A binder for this site has to deal with mixed chemistry. Aromatic rings and methionines offer surfaces to bury, but beside them lie an aspartate and backbone groups that need hydrogen-bond partners once water is displaced. The target is a putative TusB/DsrH sulphur relay protein from Vibrio tapetis, and the binder is a nanobody, numbered sequentially along its chain. Every structure and binding outcome here is predicted by computation, not measured.

Target sequence: MLHIIKTIAGLNDAMQYSNESDEFILVEAAIYAANAGHKDFKLIHVAPERVFLLSADIDARGLNEFVDVRFEVVDFSGWVTLTERHSQTMTWD

Starting nanobody: QVQLVESGGGLVQAGGSLRLSCAASGSTISGNAAGWYRQAPGKQRELVAAISAGGTIYYADSVKGRFTLSRDNAKNTVYLQMNSLKPEDTAVYYCNVRESIRYWGQGTQVTVSS

Modelled complex:
Amino acid sequence: MLHIIKTIAGLNDAMQYSNESDEFILVEAAIYAANAGHKDFKLIHVAPERVFLLSADIDARGLNEFVDVRFEVVDFSGWVTLTERHSQTMTWD
Amino acid sequence: QVQLVESGGGLVQAGGSLRLSCAASGSTISGNAAGWYRQAPGKQRELVAAISAGGTIYYADSVKGRFTLSRDNAKNTVYLQMNSLKPEDTAVYYCNVRESIRYWGQGTQVTVSS
Repeated sequence: MLHIIKTIAGLNDAMQYSNESDEFILVEAAIYAANAGHKDFKLIHVAPERVFLLSADIDARGLNEFVDVRFEVVDFSGWVTLTERHSQTMTWD
Repeated sequence: QVQLVESGGGLVQAGGSLRLSCAASGSTISGNAAGWYRQAPGKQRELVAAISAGGTIYYADSVKGRFTLSRDNAKNTVYLQMNSLKPEDTAVYYCNVRESIRYWGQGTQVTVSS
């Protein structure tokens, strides 16, 4: 399953339901948790290679220098590719 | 000893409805995250609907608008109302409650014929 995480509260909730094959894309306000200095960074307790960040949302918030480099950054084309890897998606808003 | 007992599965024609129930004992649902998973033959078990410990409800994008998760704290029971059922919804449906660890029910079969 691909989890589409739009909020910090959604991130916290989604982490309670993940399976080993699940992947996560952080978008919108959830992107702030990808900064290692953010208080909610600790919510991301899955392997970093399973977590993806939307470049448009990083750029819009000026987070380029602050997001943890272990997370893969993708554009909208990459988001389509992620979606195609999974049979199901769930949106956490 | 947490026990989860699912019921309400069966055979239904496409477009029909079923209501699944998950009765919990040994734990309270209202303080814990709970949800429904499903597993079709040859596929991985997937999350269908979830309720967080704080009461926020989430759905898989493919079931939004068709499925409704609810809970009755007095009966310590979680429900999944499934409307507009499709053949793709055919699976074994499992209830889950997360306390300190995850607890699972035995599963209930839902079969949607075309």

In the starting model, target Y17 sits on a loop among binder A33, A34, Y37, L47, A50, I51 and R102. Binder Y58 meets the target's helical D13 and strand residue W92, while framework D61 hydrogen-bonds to target T89 and T91 on that strand. All mutations are in the binder, and each trial is compared with the parent, the best design so far.

## Trial 1

Following S52Q/Y58Q, how does the binder compare with the parent? It is predicted to bind far worse. In CDR2 of the parent, Y58 hydrogen-bonds to target D13 and packs against D13 and W92, while S52 only grazes D13 and Y17. Glutamine can donate a hydrogen bond but has no ring to lay against tryptophan. The variant cannot be placed reliably, and either mutation could be responsible.

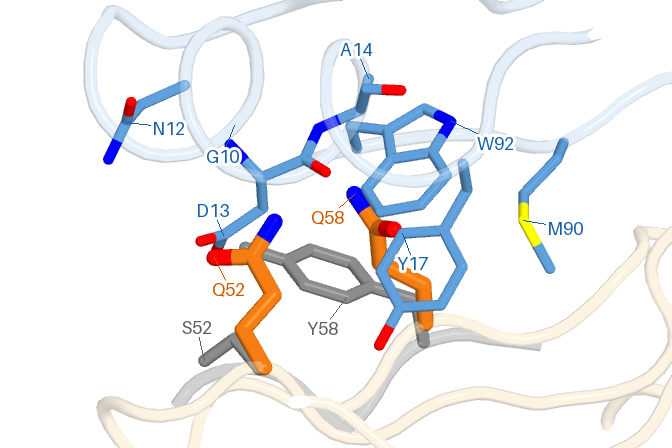
Y58Q and S52Q are laid onto the earlier pose near target D13, Y17 and W92, with old side chains gray, new ones orange and target residues blue. Throughout, dashed lines are the polar contacts of just the one model drawn; the description keeps to bonds found in a majority of the models.

## Trial 2

Does A50S/Y58F tend to improve or spoil binding? The prediction is that it spoils it badly. A50, also in CDR2, rests against target Y17, and serine makes that spot polar. Phenylalanine keeps the ring at 58 but lacks the hydroxyl that bonds to target D13. No dependable pose emerges to separate the two effects.

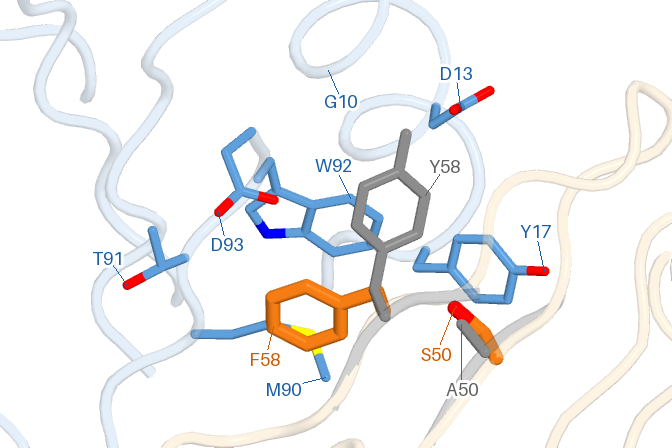
Y58F and A50S are overlaid on the earlier pose near target D13, Y17 and W92.

## Trial 3

What is the net effect of A50D/S52G/R98W? A large predicted loss in binding. Aspartate puts a charge where A50 touches target Y17, glycine makes CDR2 more flexible, and a bulky indole replaces the CDR3 arginine lying against target Q16. Any of these could be costly, and the modelled complex is too uncertain to say which.

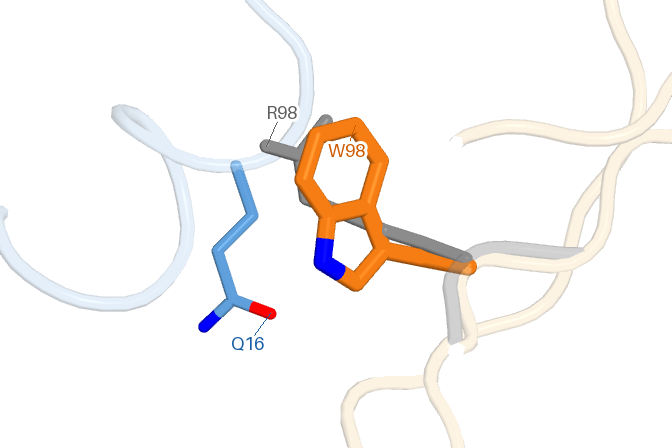
R98W is overlaid on the earlier pose beside target Q16.

## Trial 4

True or false: R102L would outperform the parent? True, according to the prediction, and it becomes the parent. R102 in CDR3 hydrogen-bonds to the backbone of target Q16, Y17 and S18 and packs against Y17. Leucine makes no lasting contact, and binder R45 also loses its backbone bond to target N19. The contacts do not explain the gain, though arginine's bonds may not repay the cost of desolvating and immobilizing it.

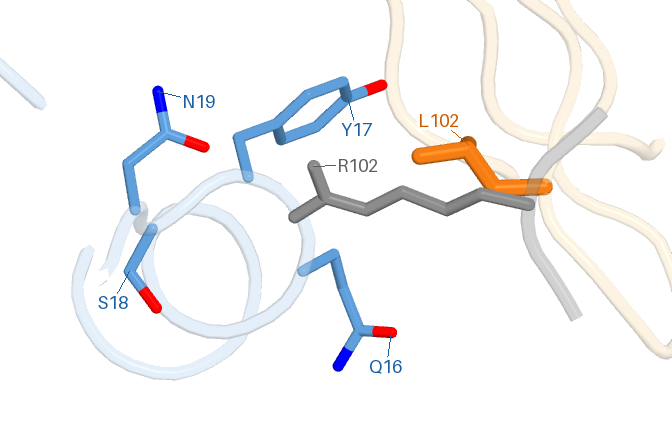
R102L is shown beside target Q16, Y17, S18 and N19.

## Trial 5

Which binds more tightly, A34D/Y59W or the parent? The variant is predicted to, and both mutations carry forward. Position 34 in CDR1 keeps its backbone hydrogen bond to target Y17, and position 59 in CDR2 only brushes target M90 and T91 with either ring. The additions are elsewhere: binder A50 now packs against target W92, and binder D61 bonds to the backbone of target T91. This suggests better seating against the strand, though neither mutation can be credited alone.

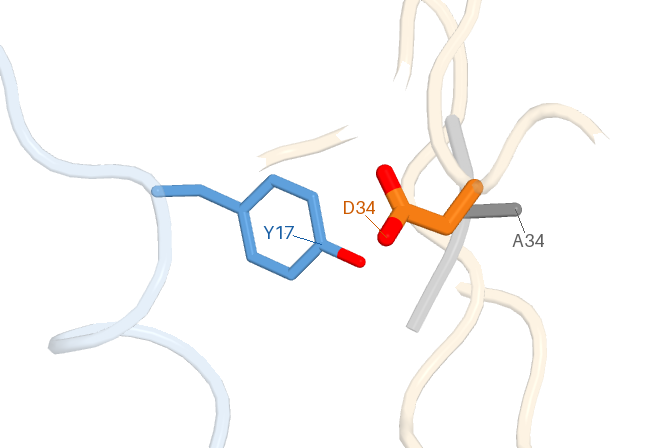
A34D is shown beside target Y17.

## Trial 6

Is binding lower or higher after I51Y/Y58I/R98K? It is predicted to be much lower. In this parent, the I51 backbone bonds to target Y17, Y58 engages target D13, M90 and W92, and R98 bonds to target Q16 and packs against Y17. Isoleucine at 58 cannot hydrogen-bond to D13, tyrosine adds bulk at 51, and lysine offers fewer donors than arginine. Without a trustworthy pose, these remain possible causes.

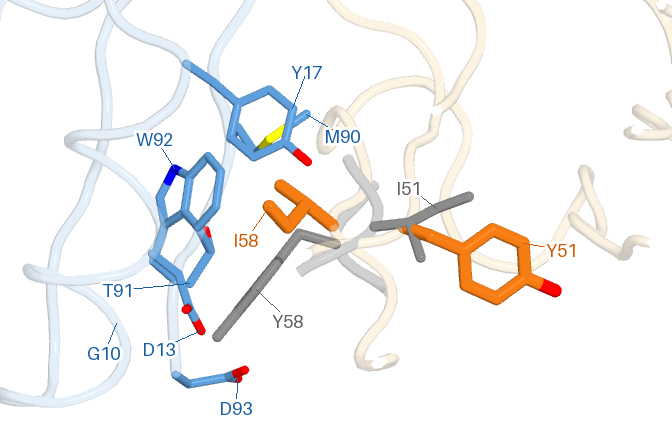
Y58I and I51Y are overlaid on the earlier pose near target D13, Y17, M90 and W92.

## Trial 7

Following Y58F alone, how does the binder compare with the parent? It is predicted to bind far worse. F58 still packs against target W92, but the hydrogen bond to D13 goes, along with the packing against D13 and M90. Only the hydroxyl has been removed, so it probably both satisfies the carboxylate and holds the ring in place. Its absence could also account for trials 1, 2 and 6.

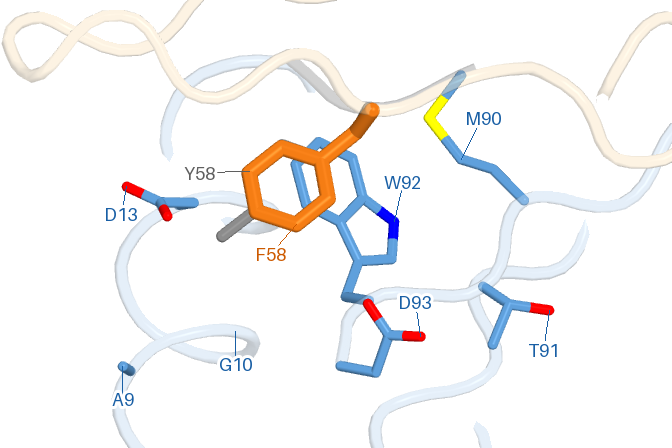
Y58F is shown among target D13, M90 and W92.

## Trial 8

Does A33L/A53V/I101T tend to improve or spoil binding? It is predicted to improve it, and the variant becomes the parent. These positions, in CDR1, CDR2 and CDR3 respectively, make no persistent target contact before or after. However, binder D34 now adds packing and a side-chain hydrogen bond to target Y17, whose phenol suits a carboxylate partner. The mutations may act indirectly by adjusting the loops, with their individual shares unknown.

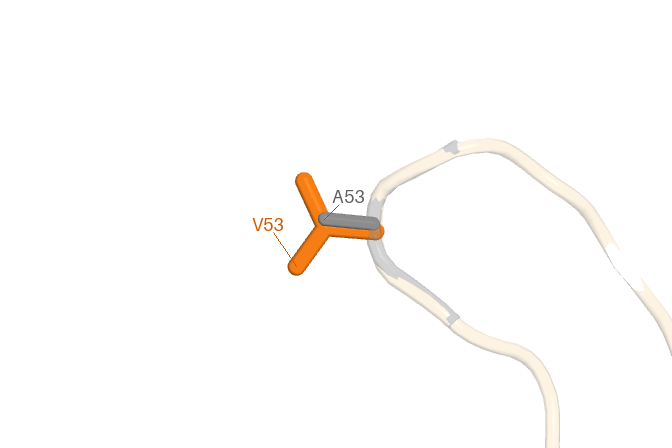
A53V is shown with no target residue close enough to draw.

## Trial 9

What is the net effect of A50G/S52N/R98N? A large computed loss in binding. S52 packs against target D13 in the parent, and N52 adds a hydrogen bond to it. But G50 gives up alanine's packing against target Y17 and W92, N98 loses arginine's faint contact with Y17, and binder Y58 leaves target M90. The new bond plausibly cannot make up for the looser fit.

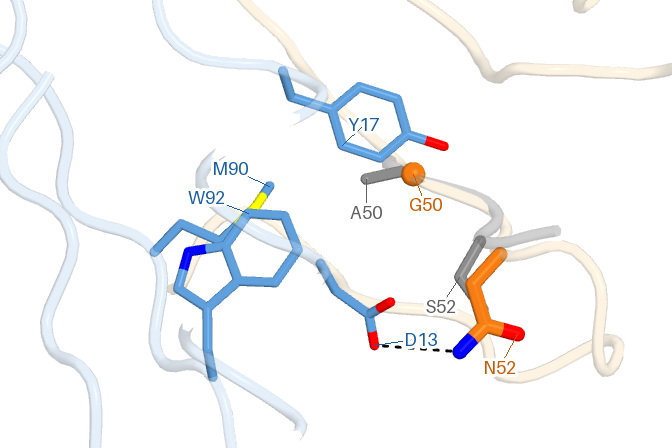
S52N and A50G are shown near target D13, Y17, M90 and W92.

## Trial 10

True or false: W59Y/T101I would outperform the parent? False, it is expected to underperform. Both mutations restore starting residues. Position 59 still just skims target M90 and T91, and 101 still has no steady contact. Yet binder D34 loses its side-chain bond to target Y17, A50 its packing on target W92, and Y58 its packing on target M90. W59, T101 or both seem to support the residues that make contact.

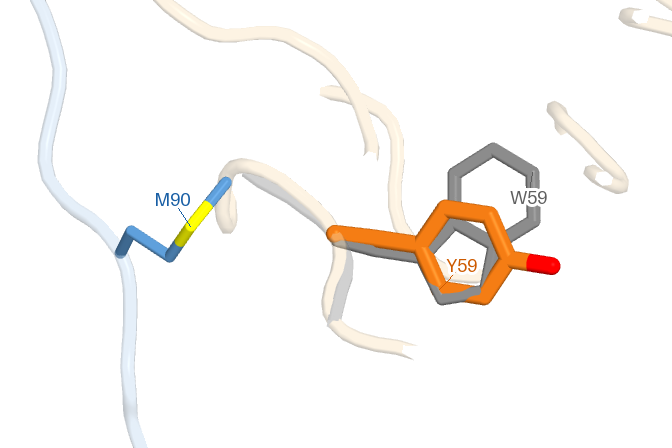
W59Y is shown beside target M90.

## Trial 11

Which binds more tightly, D34Q/S52Y or the parent? The parent, by a wide predicted margin. Glutamine lengthens and neutralizes the side chain that bonds to target Y17, while tyrosine puts a large ring where serine fits against target D13. Crowding is a reasonable guess, but the variant has no credible pose to confirm it.

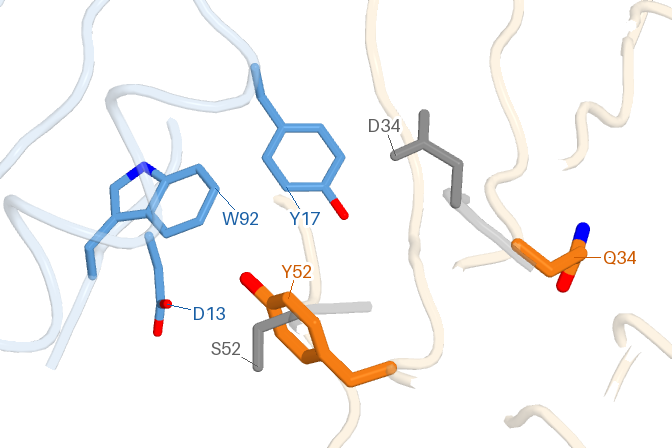
S52Y and D34Q are overlaid on the earlier pose near target D13, Y17 and W92.

## Trial 12

Is binding lower or higher after D34L/S52L? Much lower, in the prediction. Leucine cannot reproduce the side-chain bond from D34 to target Y17, and at 52 it brings hydrophobic bulk up to the charged target D13. Both look like poor matches, although the model again finds no convincing placement.

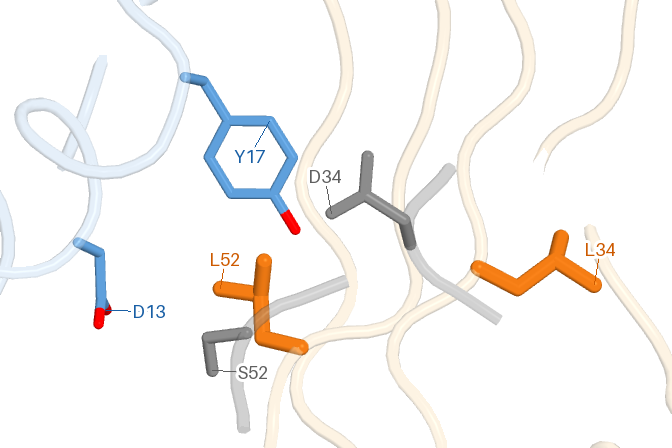
S52L and D34L are overlaid on the earlier pose near target D13 and Y17.

## Trial 13

Following A50S/I51V, how does the binder compare with the parent? Its predicted binding is far worse. S50 keeps the packing against target Y17 and W92 and adds a hydrogen bond to Y17, and binder R45 regains its bond to target N19. However, position 51 loses its backbone bond to Y17, binder S52 leaves target D13, and binder Y58 leaves target M90. Serine may be competing for the phenol, or valine may shift CDR2.

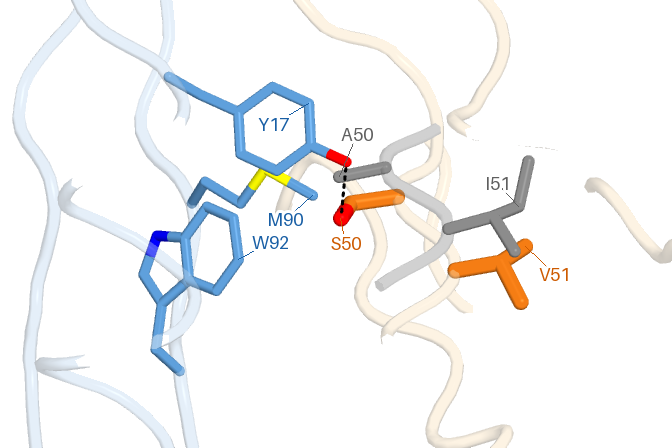
A50S and I51V are shown near target Y17, M90 and W92.

## Trial 14

Does A50L/Y58F tend to improve or spoil binding? It is predicted to spoil it severely, leaving the pose uncertain. Y58F removes the bond to target D13 and is already costly alone. Leucine may overfill alanine's place against target Y17 and W92, but all this trial shows is that it does not rescue the loss.

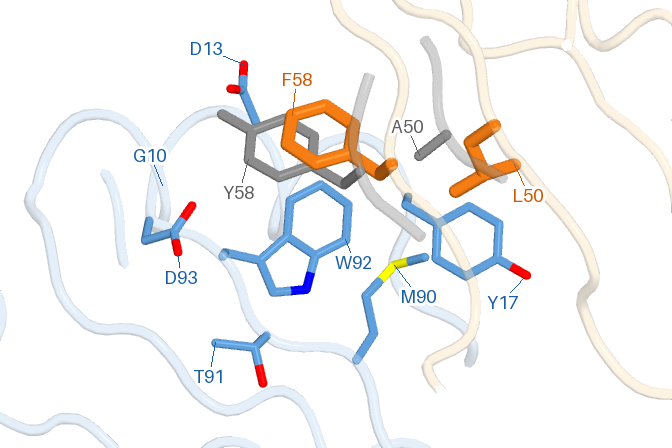
Y58F and A50L are shown near target D13, Y17, M90 and W92.

## Trial 15

What is the net effect of I51V/Y58E/R98L? A large predicted loss, with no well-defined complex. Glutamate removes the ring that packs against target M90 and W92 and probably repels target D13. Valine shortens the residue whose backbone bonds to target Y17, and leucine replaces an arginine only grazing Y17. Position 58 is the likeliest cause, though it is not isolated here.

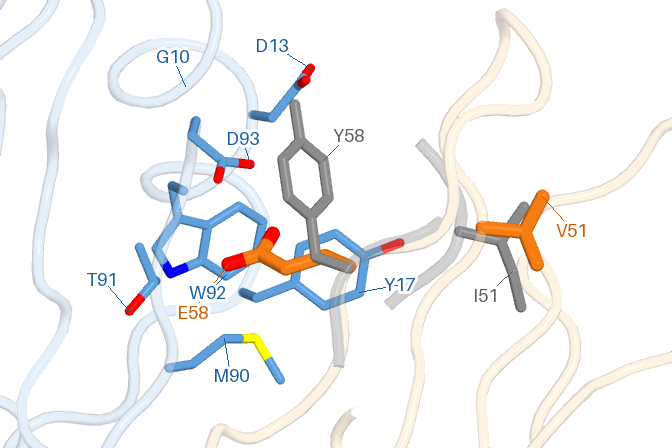
Y58E and I51V are overlaid on the earlier pose near target D13, Y17, M90 and W92.

## Trial 16

True or false: N32V/D34A/W59Y would outperform the parent? False, it is predicted to underperform. Position 32 in CDR1 has no stable contact either way, and 59 still only brushes the target strand. A34 keeps the backbone bond to target Y17 but loses aspartate's side-chain bond and packing. Binder L33 gains contact with target Q16 and Y17, while A50 leaves target W92 and Y58 leaves target M90. Those same losses accompany W59Y in trial 10, hinting that tryptophan helps seat CDR2.

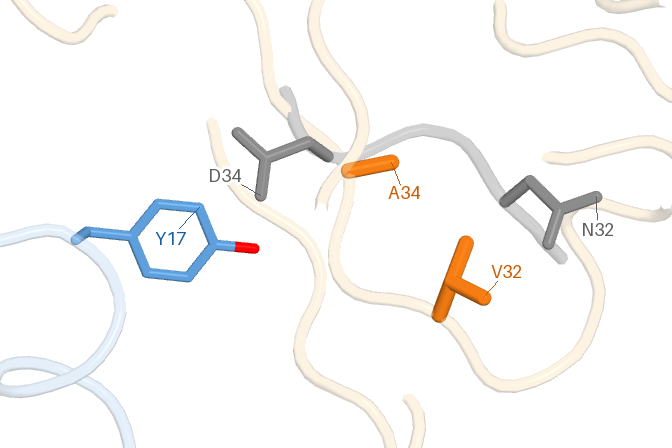
D34A and N32V are shown near target Y17.

## The resulting design

The best design comes from trial 8 and carries A33L/A34D/A53V/Y59W/I101T/R102L. It is predicted to bind far better than the starting nanobody, with a confidently modelled interface.

Final nanobody: QVQLVESGGGLVQAGGSLRLSCAASGSTISGNLDGWYRQAPGKQRELVAAISVGGTIYWADSVKGRFTLSRDNAKNTVYLQMNSLKPEDTAVYYCNVRESTLYWGQGTQVTVSS

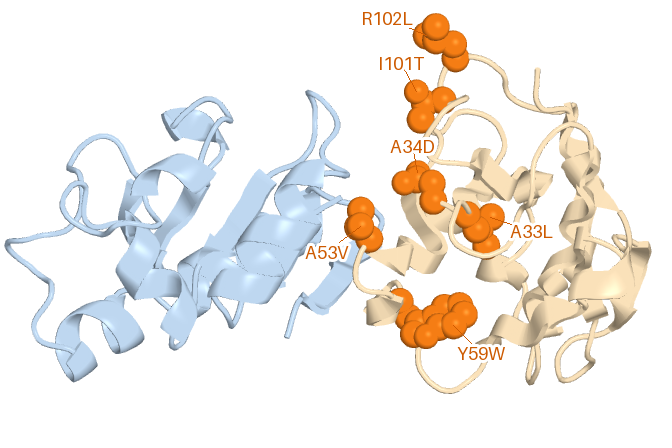
The whole final complex shows the target in pale blue and the binder in pale orange, with side chains that differ from the start as orange spheres.

The predictions most clearly favor tyrosine at binder position 58, with a hydroxyl for target D13 and a ring for target M90 and W92. Around target Y17, they favor a short acceptor in D34, a small nonpolar side chain in A50, and isoleucine at 51, whose backbone supplies a hydrogen bond. A compact serine suits position 52 beside target D13. These latter preferences are less certain because they come from combined mutations.

The framework supplies the rest of the modelled interface, though no trial varies it. Hydrophobic L47 packs against target M1, Y17 and M90, while polar E46, D61 and S62 hydrogen-bond along target S87 to T91. Away from steady contact, the predictions favor leucine over arginine at 102 and, as a group, L33, V53, W59 and T101.

They argue against removing the hydroxyl at 58 and, more tentatively, against resizing 50 to 52 or replacing D34. An added hydrogen bond is also a poor bargain in these models when it comes with a looser CDR2 fit against the target.